Ranking antibody variants against a Gordonia endonuclease

The target is an endonuclease from Gordonia, or possibly one domain of it. The site mainly spans two helical stretches and the N-terminal loop, mixing charged side chains with nonpolar surface.

Target sequence: MAPSLFDNVIKWIRAGYPEGIPASDYPPLLALLTPLLSESEITDVVLGLALEHGTDTPATPERIRDAIHAVTEQSPSEDAIRQVSARLAAAGWPLTDHVKVSE

Starting antibody Fv: VH: EVQLVESGGGLVQPGGSLRLSCAASGFTFKHSYMNWVRQAPGKGLEWVGQIRIKANDYTTHYAESVKGRFTISRDDSKNSLYLQMNSLKTEDTAVYYCARVRIFKSSSIDYWGQGTTVTVSS VL: DIVMTQTPLSLSVTPGQPASISCKSSQSLVDSFGTTDLNWVLQKPGQSPQRLIYEVSNRDSGVPDRFSGSGSGTDFTLKISRVEAEDVGVYYCMQDKLLITFGQGTKLEIK

Predicted starting complex, target first:
Amino acid sequence: MAPSLFDNVIKWIRAGYPEGIPASDYPPLLALLTPLLSESEITDVVLGLALEHGTDTPATPERIRDAIHAVTEQSPSEDAIRQVSARLAAAGWPLTDHVKVSE
Amino acid sequence: EVQLVESGGGLVQPGGSLRLSCAASGFTFKHSYMNWVRQAPGKGLEWVGQIRIKANDYTTHYAESVKGRFTISRDDSKNSLYLQMNSLKTEDTAVYYCARVRIFKSSSIDYWGQGTTVTVSS
Amino acid sequence: DIVMTQTPLSLSVTPGQPASISCKSSQSLVDSFGTTDLNWVLQKPGQSPQRLIYEVSNRDSGVPDRFSGSGSGTDFTLKISRVEAEDVGVYYCMQDKLLITFGQGTKLEIK
């Protein structure tokens, strides 16, 4: 078994957010993941990271899942996407080739 | 407190079958890749196989020495990992450990169970 | 499969003296993220294996700082600066870049 894109995405996000992912960064992060992973994979990545690597903010799986669904109906700002992109790029993720901004 | 408790080991004849279980507690089992690792008497560690999570469609990988004879499965609702061993050979005699990878915390095995002993002998 | 080769296979050390274990892989352990997927595992007598070091040089929680890991690419070393009686056991290097394989183990004994 070789490292999958799923495993590499987890490593990249953890490297970019060593102290955890703030809730304000979930929407732009989800936007960056959409071209890379299936919806099921994105949900598991965000839930797993939020529950096991997240900030001090208490969040249930249901609240995180609801936030994920809300993002699919609204696009985060291009500035928010650029800020998250820059953070992950500083950690070694080549996001410029995979960035997708939807409506 | 984290626990991994293997069970189901015993004495079995060559060609026989045995099913091992591993009960997990104290962590989010469904977020972990799970492994079986074995150790023959007086020998080193040998990886047996891995099962991934629901997001990966529970894909499995096996060491060549057991491929086709062993099947790993899991039940996330029971926090349990299983190893079905068929067509057992004397060289399968070992202590069998279950071992976890918390993929959202690290990329490598970070906790091992106590092991269960399988003896394949005529 | 990636073959992991340890030297020495056995080591007898006077308490308080240093110990060094070499591990070589048949191919580079640098993964597509740029992380080197080399770990060290200790199995004390009568116990289950326990992780000591991950990603070459990171000590796991509770591991004393007399243990240190180093290396790159295909050549890795575990050092114990001053061996203590509790360090007795078998040390394995382990790669998890492509499947999982272990070195043969190095048995550390007190002289």

On the target, one stretch includes F6, D7, I10, K11 and R14, the other runs from S40 to E52, and the loop begins at M1. Numbering is sequential along each chain, and antibody residues are marked heavy or light. All structures and outcomes here come from computation, and none has been measured in an experiment. Each mutant is built on and compared with the template, meaning the best design so far.

Heavy F104, in CDR-H3, nestles against target I10, D44, V45, G48 and L49. What does the swap heavy F104L do? Predicted binding is weaker, and the starting design remains the template. The mutant cannot be placed reliably on the target, so its contacts are unknown. Leucine is still hydrophobic, which suggests that the size or flat shape of the ring matters.

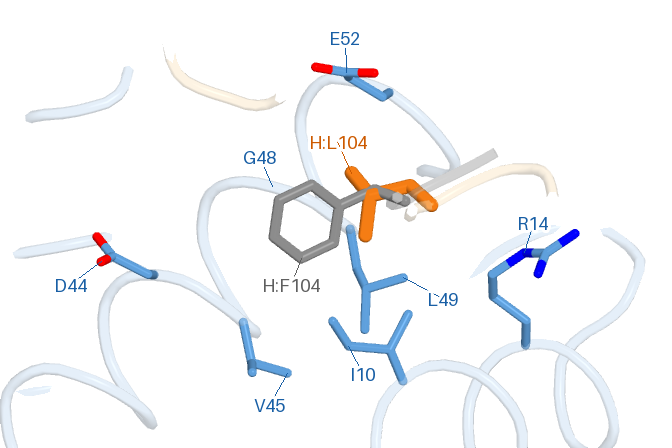
Heavy F104L is overlaid on the template's pose near target I10, V45, G48 and L49, with the old side chain gray, the new one orange and target residues blue. Only one of the repeated predictions is pictured each time, with dashes for its possible hydrogen bonds; some don't hold up in repeat predictions, and the text doesn't count them.

Light F33, in CDR-L1, rests on target K11, W12 and A15, while light L99, in CDR-L3, meets target M1. How does light F33V + L99D compare? It is a better predicted binder and becomes the template. The valine keeps target K11 and W12 and trades A15 for N8, while the aspartate only grazes M1. Elsewhere, heavy H31 reaches target L47, and target E52 gains a salt bridge from heavy R102 and contact with heavy F104. The whole antibody may sit more snugly, but neither swap can be credited alone.

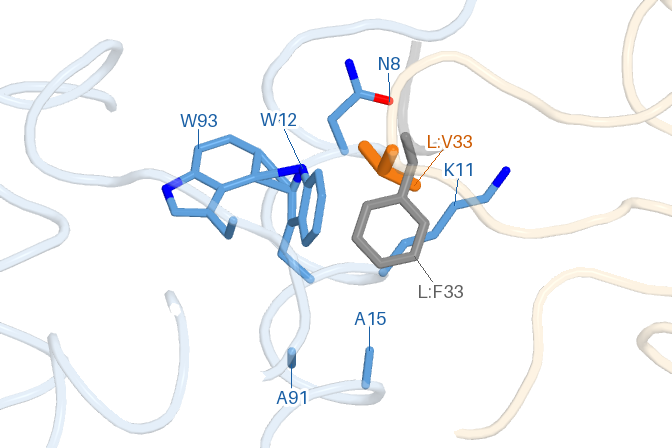
Light F33V is shown with target N8, K11, W12 and A15.

The ring of heavy F104 now touches target E52 as well as its earlier partners. What follows from heavy F104N? Predicted binding is far weaker, so the swap is dropped. No dependable model of the complex emerges. A small polar amide is probably ill suited to covering target I10, V45 and L49.

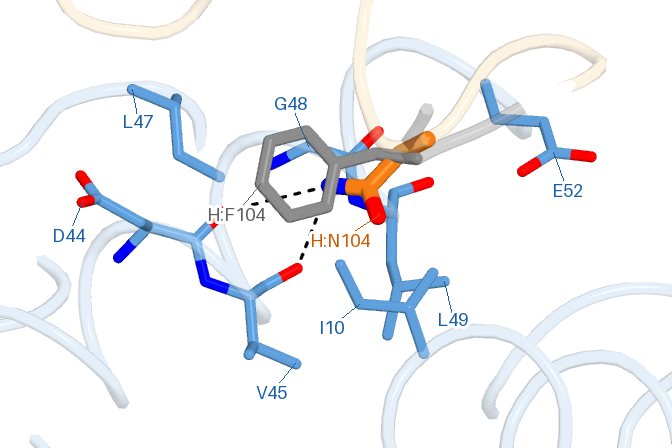
Heavy F104N appears among target I10, D44, V45, G48 and L49.

Next door in CDR-H3, heavy K105 only brushes target R14 and E52. How does heavy K105Y fare? This mutant is a poorer predicted binder, and lysine stays. The tyrosine does lie against target E52, but that contact may not repay the loss of a positive charge near the glutamate.

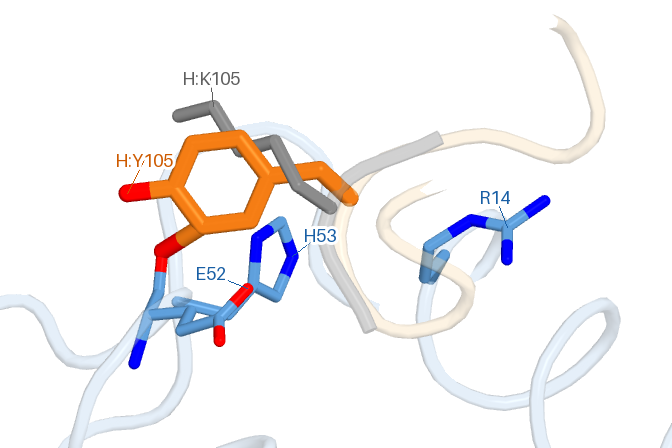
Heavy K105Y is drawn beside target R14, E52 and H53.

What if heavy F104Q puts glutamine where the ring meets target I10, V45, G48 and L49? The result is a far poorer predicted binder, and the template stands. The mutant's position is too uncertain to read contacts from. Glutamine is longer than asparagine, yet extra reach apparently cannot make an amide fit this largely nonpolar patch.

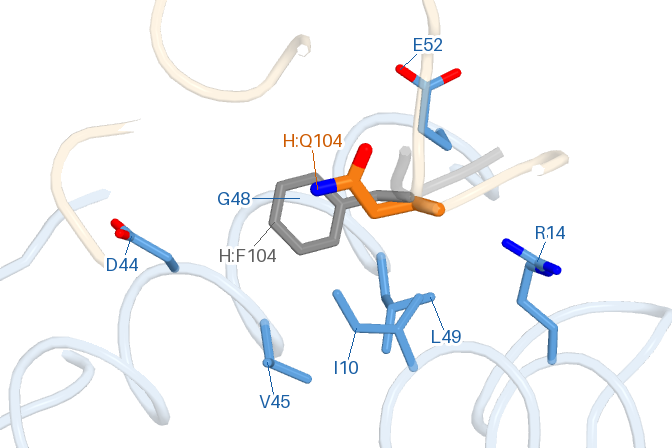
Heavy F104Q is shown with target I10, V45, G48 and L49.

In CDR-H3, heavy R102 forms a salt bridge with target E52, and heavy S106 skims target R14. What comes of heavy R102K + S106D? Predicted binding is about the same, and neither swap is carried forward. The lysine lies against target E52 and preserves the salt bridge, while the aspartate remains at the fringe of target R14. Plausibly one cation stands in for another and the new acid is too loosely engaged to matter, though opposing effects could also cancel.

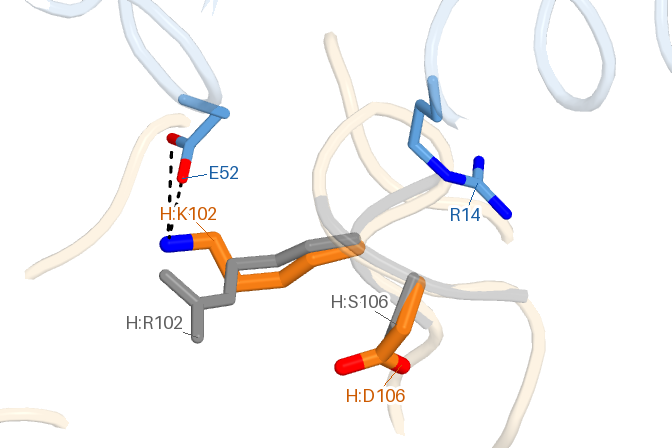
Heavy R102K + S106D is drawn with target R14 and E52.

Heavy F104 covers the patch around target I10, V45 and G48 with a single ring. How does the double ring of heavy F104W compare? Predicted binding is weaker, and phenylalanine is kept. The modelled complex is too unsure to show what tryptophan touches. Being aromatic is apparently not enough, and the larger side chain may overfill a space that leucine underfills.

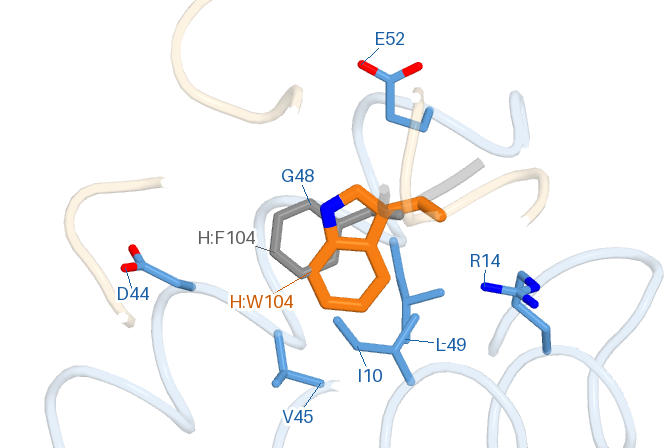
Heavy F104W appears with target I10, D44, V45, G48 and L49.

Light V33 sits against target N8, K11 and W12. What does the extra carbon of light V33I do? Predicted binding is essentially unchanged, so valine stays. Isoleucine touches the same residues, which suggests that either branched side chain serves here. The contact of heavy H31 with target L47 and the salt bridge from heavy R102 to target E52 both disappear, with no evident net cost.

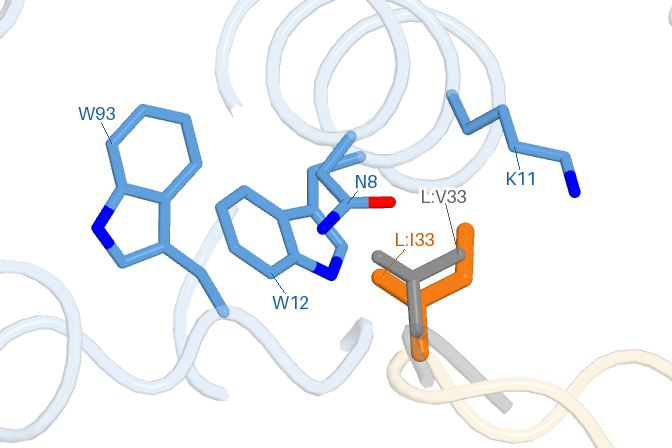
Light V33I appears beside target N8, K11, W12 and W93.

Heavy R102 pairs its charge with target E52. What happens when heavy R102N makes the position neutral? Predicted binding is stronger, and this mutant takes over as the template. Asparagine hydrogen bonds to target E52, while heavy F104 loses its contact with that residue. The contacts alone do not explain the gain. Perhaps a short amide satisfies the glutamate at less cost than holding a long, flexible arginine or lysine in place.

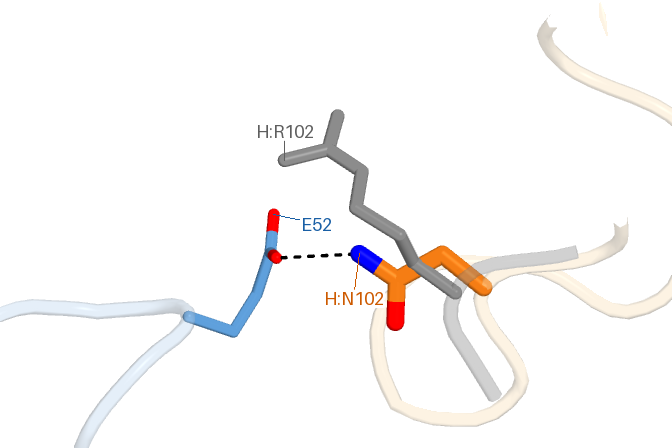
Heavy R102N is shown with target E52.

Heavy T28, in CDR-H1, scarcely reaches target L51, whereas heavy R52, in CDR-H2, makes a salt bridge with target D7. Where does heavy T28S + R52K rank? It is a poorer predicted binder and is set aside. The serine has no lasting contact, and the lysine keeps the salt bridge. Heavy I103 and F104 gain backbone hydrogen bonds to target R14 and H53 respectively, and heavy F104 regains target E52, but heavy H31 leaves target L47. Lysine may grip the aspartate less well than arginine's forked tip, or the threonine methyl may matter; the pair cannot tell us which.

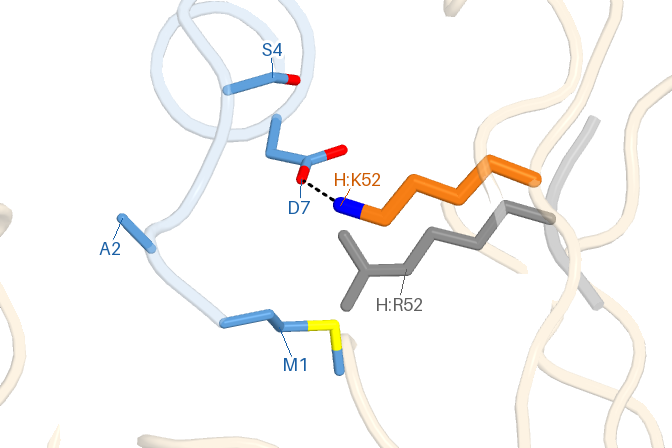
Heavy R52K is drawn with target M1, A2, S4 and D7.

Heavy A55, in CDR-H2, touches target F6. What is the effect of adding a hydroxyl through heavy A55S? The mutant is a better predicted binder and becomes the template. Serine lies against target S40 and E41 and hydrogen bonds to D44. Heavy N56 and I103 take up contact with target F6, and light D37 gains a salt bridge to target K11, though light L98 lets go of target M1. A small hydrogen bond donor likely suits this acidic part of the helix better than a bare methyl group.

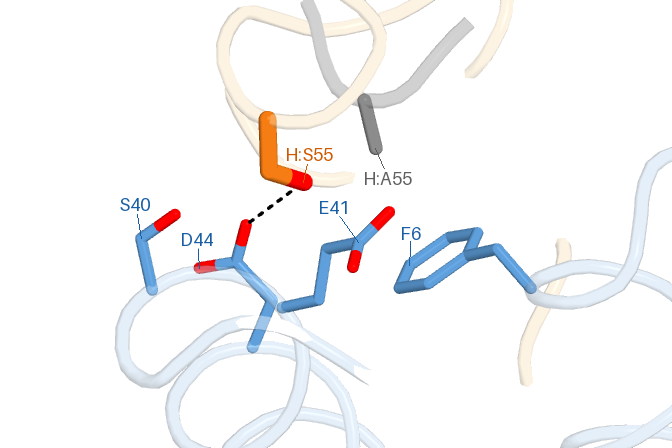
Heavy A55S is shown among target F6, S40, E41 and D44.

Heavy R52 still pairs with target D7, and heavy S107, in CDR-H3, just grazes target K11. What does heavy R52N + S107N give? Predicted binding is weaker, so both swaps are left behind. Heavy N107 rests on target K11 and hydrogen bonds to target R14, but heavy N52 finds no stable partner. Heavy H31, S55 and N56 also lose touch with target L47, E41 and F6 respectively. The missing salt bridge may outweigh the new contacts, although this mutant does not separate the two swaps.

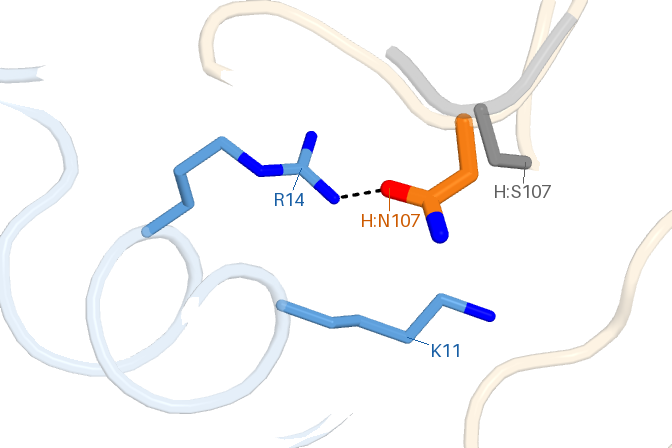
Heavy S107N appears with target K11 and R14.

Heavy H31, in CDR-H1, hydrogen bonds to target D44 and leans on target L47. How does heavy H31L turn out? Predicted binding is stronger, and the leucine joins the template. It gives up the hydrogen bond but fits against both residues, while heavy T28 settles on target L51 and light L98 returns to target M1. A nonpolar side chain probably matches target L47 better, and the hydrogen bond may be dispensable because heavy S55 already supplies one to target D44.

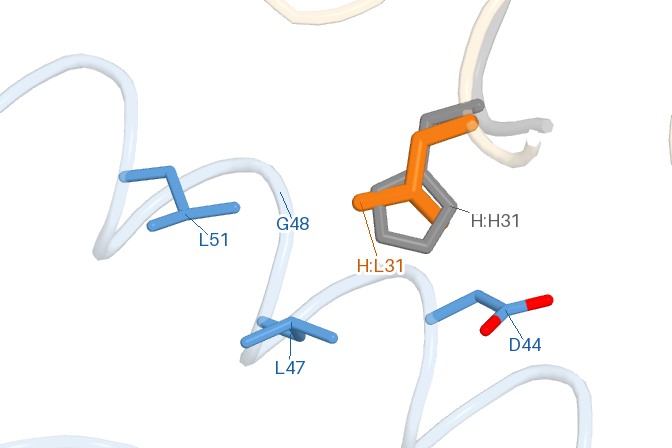
Heavy H31L is drawn beside target D44, L47, G48 and L51.

Light L98, in CDR-L3, lies against target M1, and heavy R52 holds its salt bridge to target D7. What results from heavy R52G + light L98D? This is a far poorer predicted binder, and the template is unchanged. Glycine makes no consistent contact, while the aspartate hydrogen bonds to the backbone of target M1. Heavy S55 trades target S40 for F6, and heavy T28 and I53 lose target L51 and D44 respectively. Removing the arginine may both strand target D7 and loosen CDR-H2, but placing a charge by the methionine could share the blame.

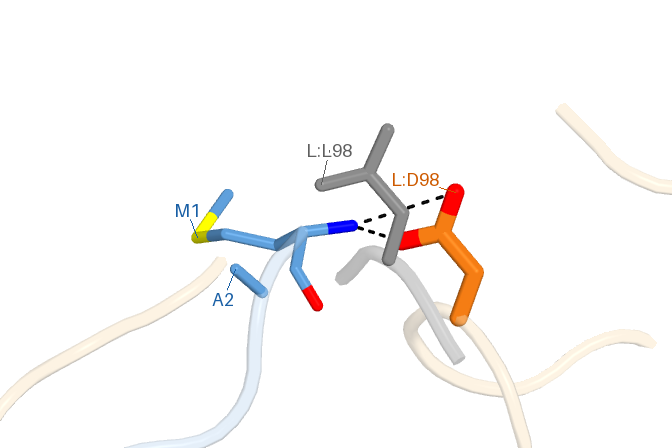
Light L98D is shown with target M1 and A2.

What does heavy R52N do alone, replacing the arginine that pairs with target D7? Predicted binding is weaker, and arginine stays. The asparagine has no regular contact with the target. Heavy S55 shifts from target S40 to F6 and heavy N56 hydrogen bonds to target S4, while heavy I53 and I103 lose target D44 and F6 respectively. Here the cost belongs to one swap, most likely because a short neutral side chain cannot replace the salt bridge.

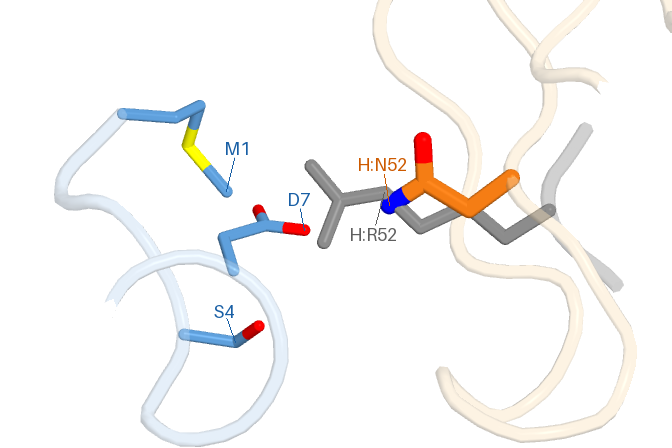
Heavy R52N appears beside target M1, S4 and D7.

The best design overall carries heavy H31L + A55S + R102N and light F33V + L99D. It is a far better predicted binder than the start, and its interface is modelled with confidence.

Final antibody Fv: VH: EVQLVESGGGLVQPGGSLRLSCAASGFTFKLSYMNWVRQAPGKGLEWVGQIRIKSNDYTTHYAESVKGRFTISRDDSKNSLYLQMNSLKTEDTAVYYCARVNIFKSSSIDYWGQGTTVTVSS VL: DIVMTQTPLSLSVTPGQPASISCKSSQSLVDSVGTTDLNWVLQKPGQSPQRLIYEVSNRDSGVPDRFSGSGSGTDFTLKISRVEAEDVGVYYCMQDKLDITFGQGTKLEIK

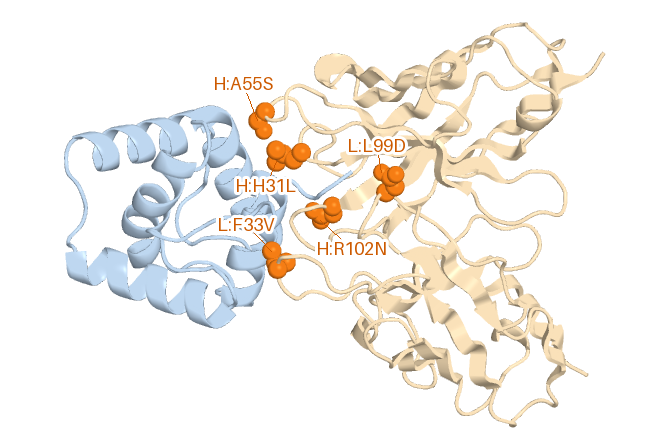
The whole final complex is shown with the target pale blue, the antibody pale orange and the side chains that differ from the start as orange spheres.

For this target, the predictions favor two anchors: phenylalanine at heavy 104, on the patch around target I10, V45, G48 and L49, and arginine at heavy 52, paired with target D7. Around them they favor a nonpolar leucine at heavy 31 against target L47, and short hydrogen bond donors facing the acids, with serine at heavy 55 for target D44 and asparagine at heavy 102 for target E52. Valine and isoleucine serve about equally at light 33, though the gain from valine is seen only together with aspartate at light 99. In the final model, light D31 and D37 pair with target K11 and light E55 with target R14, but no mutant tests those acids. The predictions argue against tyrosine in place of lysine at heavy 105, against giving up the salt bridge at heavy 52, and against every replacement tried at heavy 104, above all the polar amides.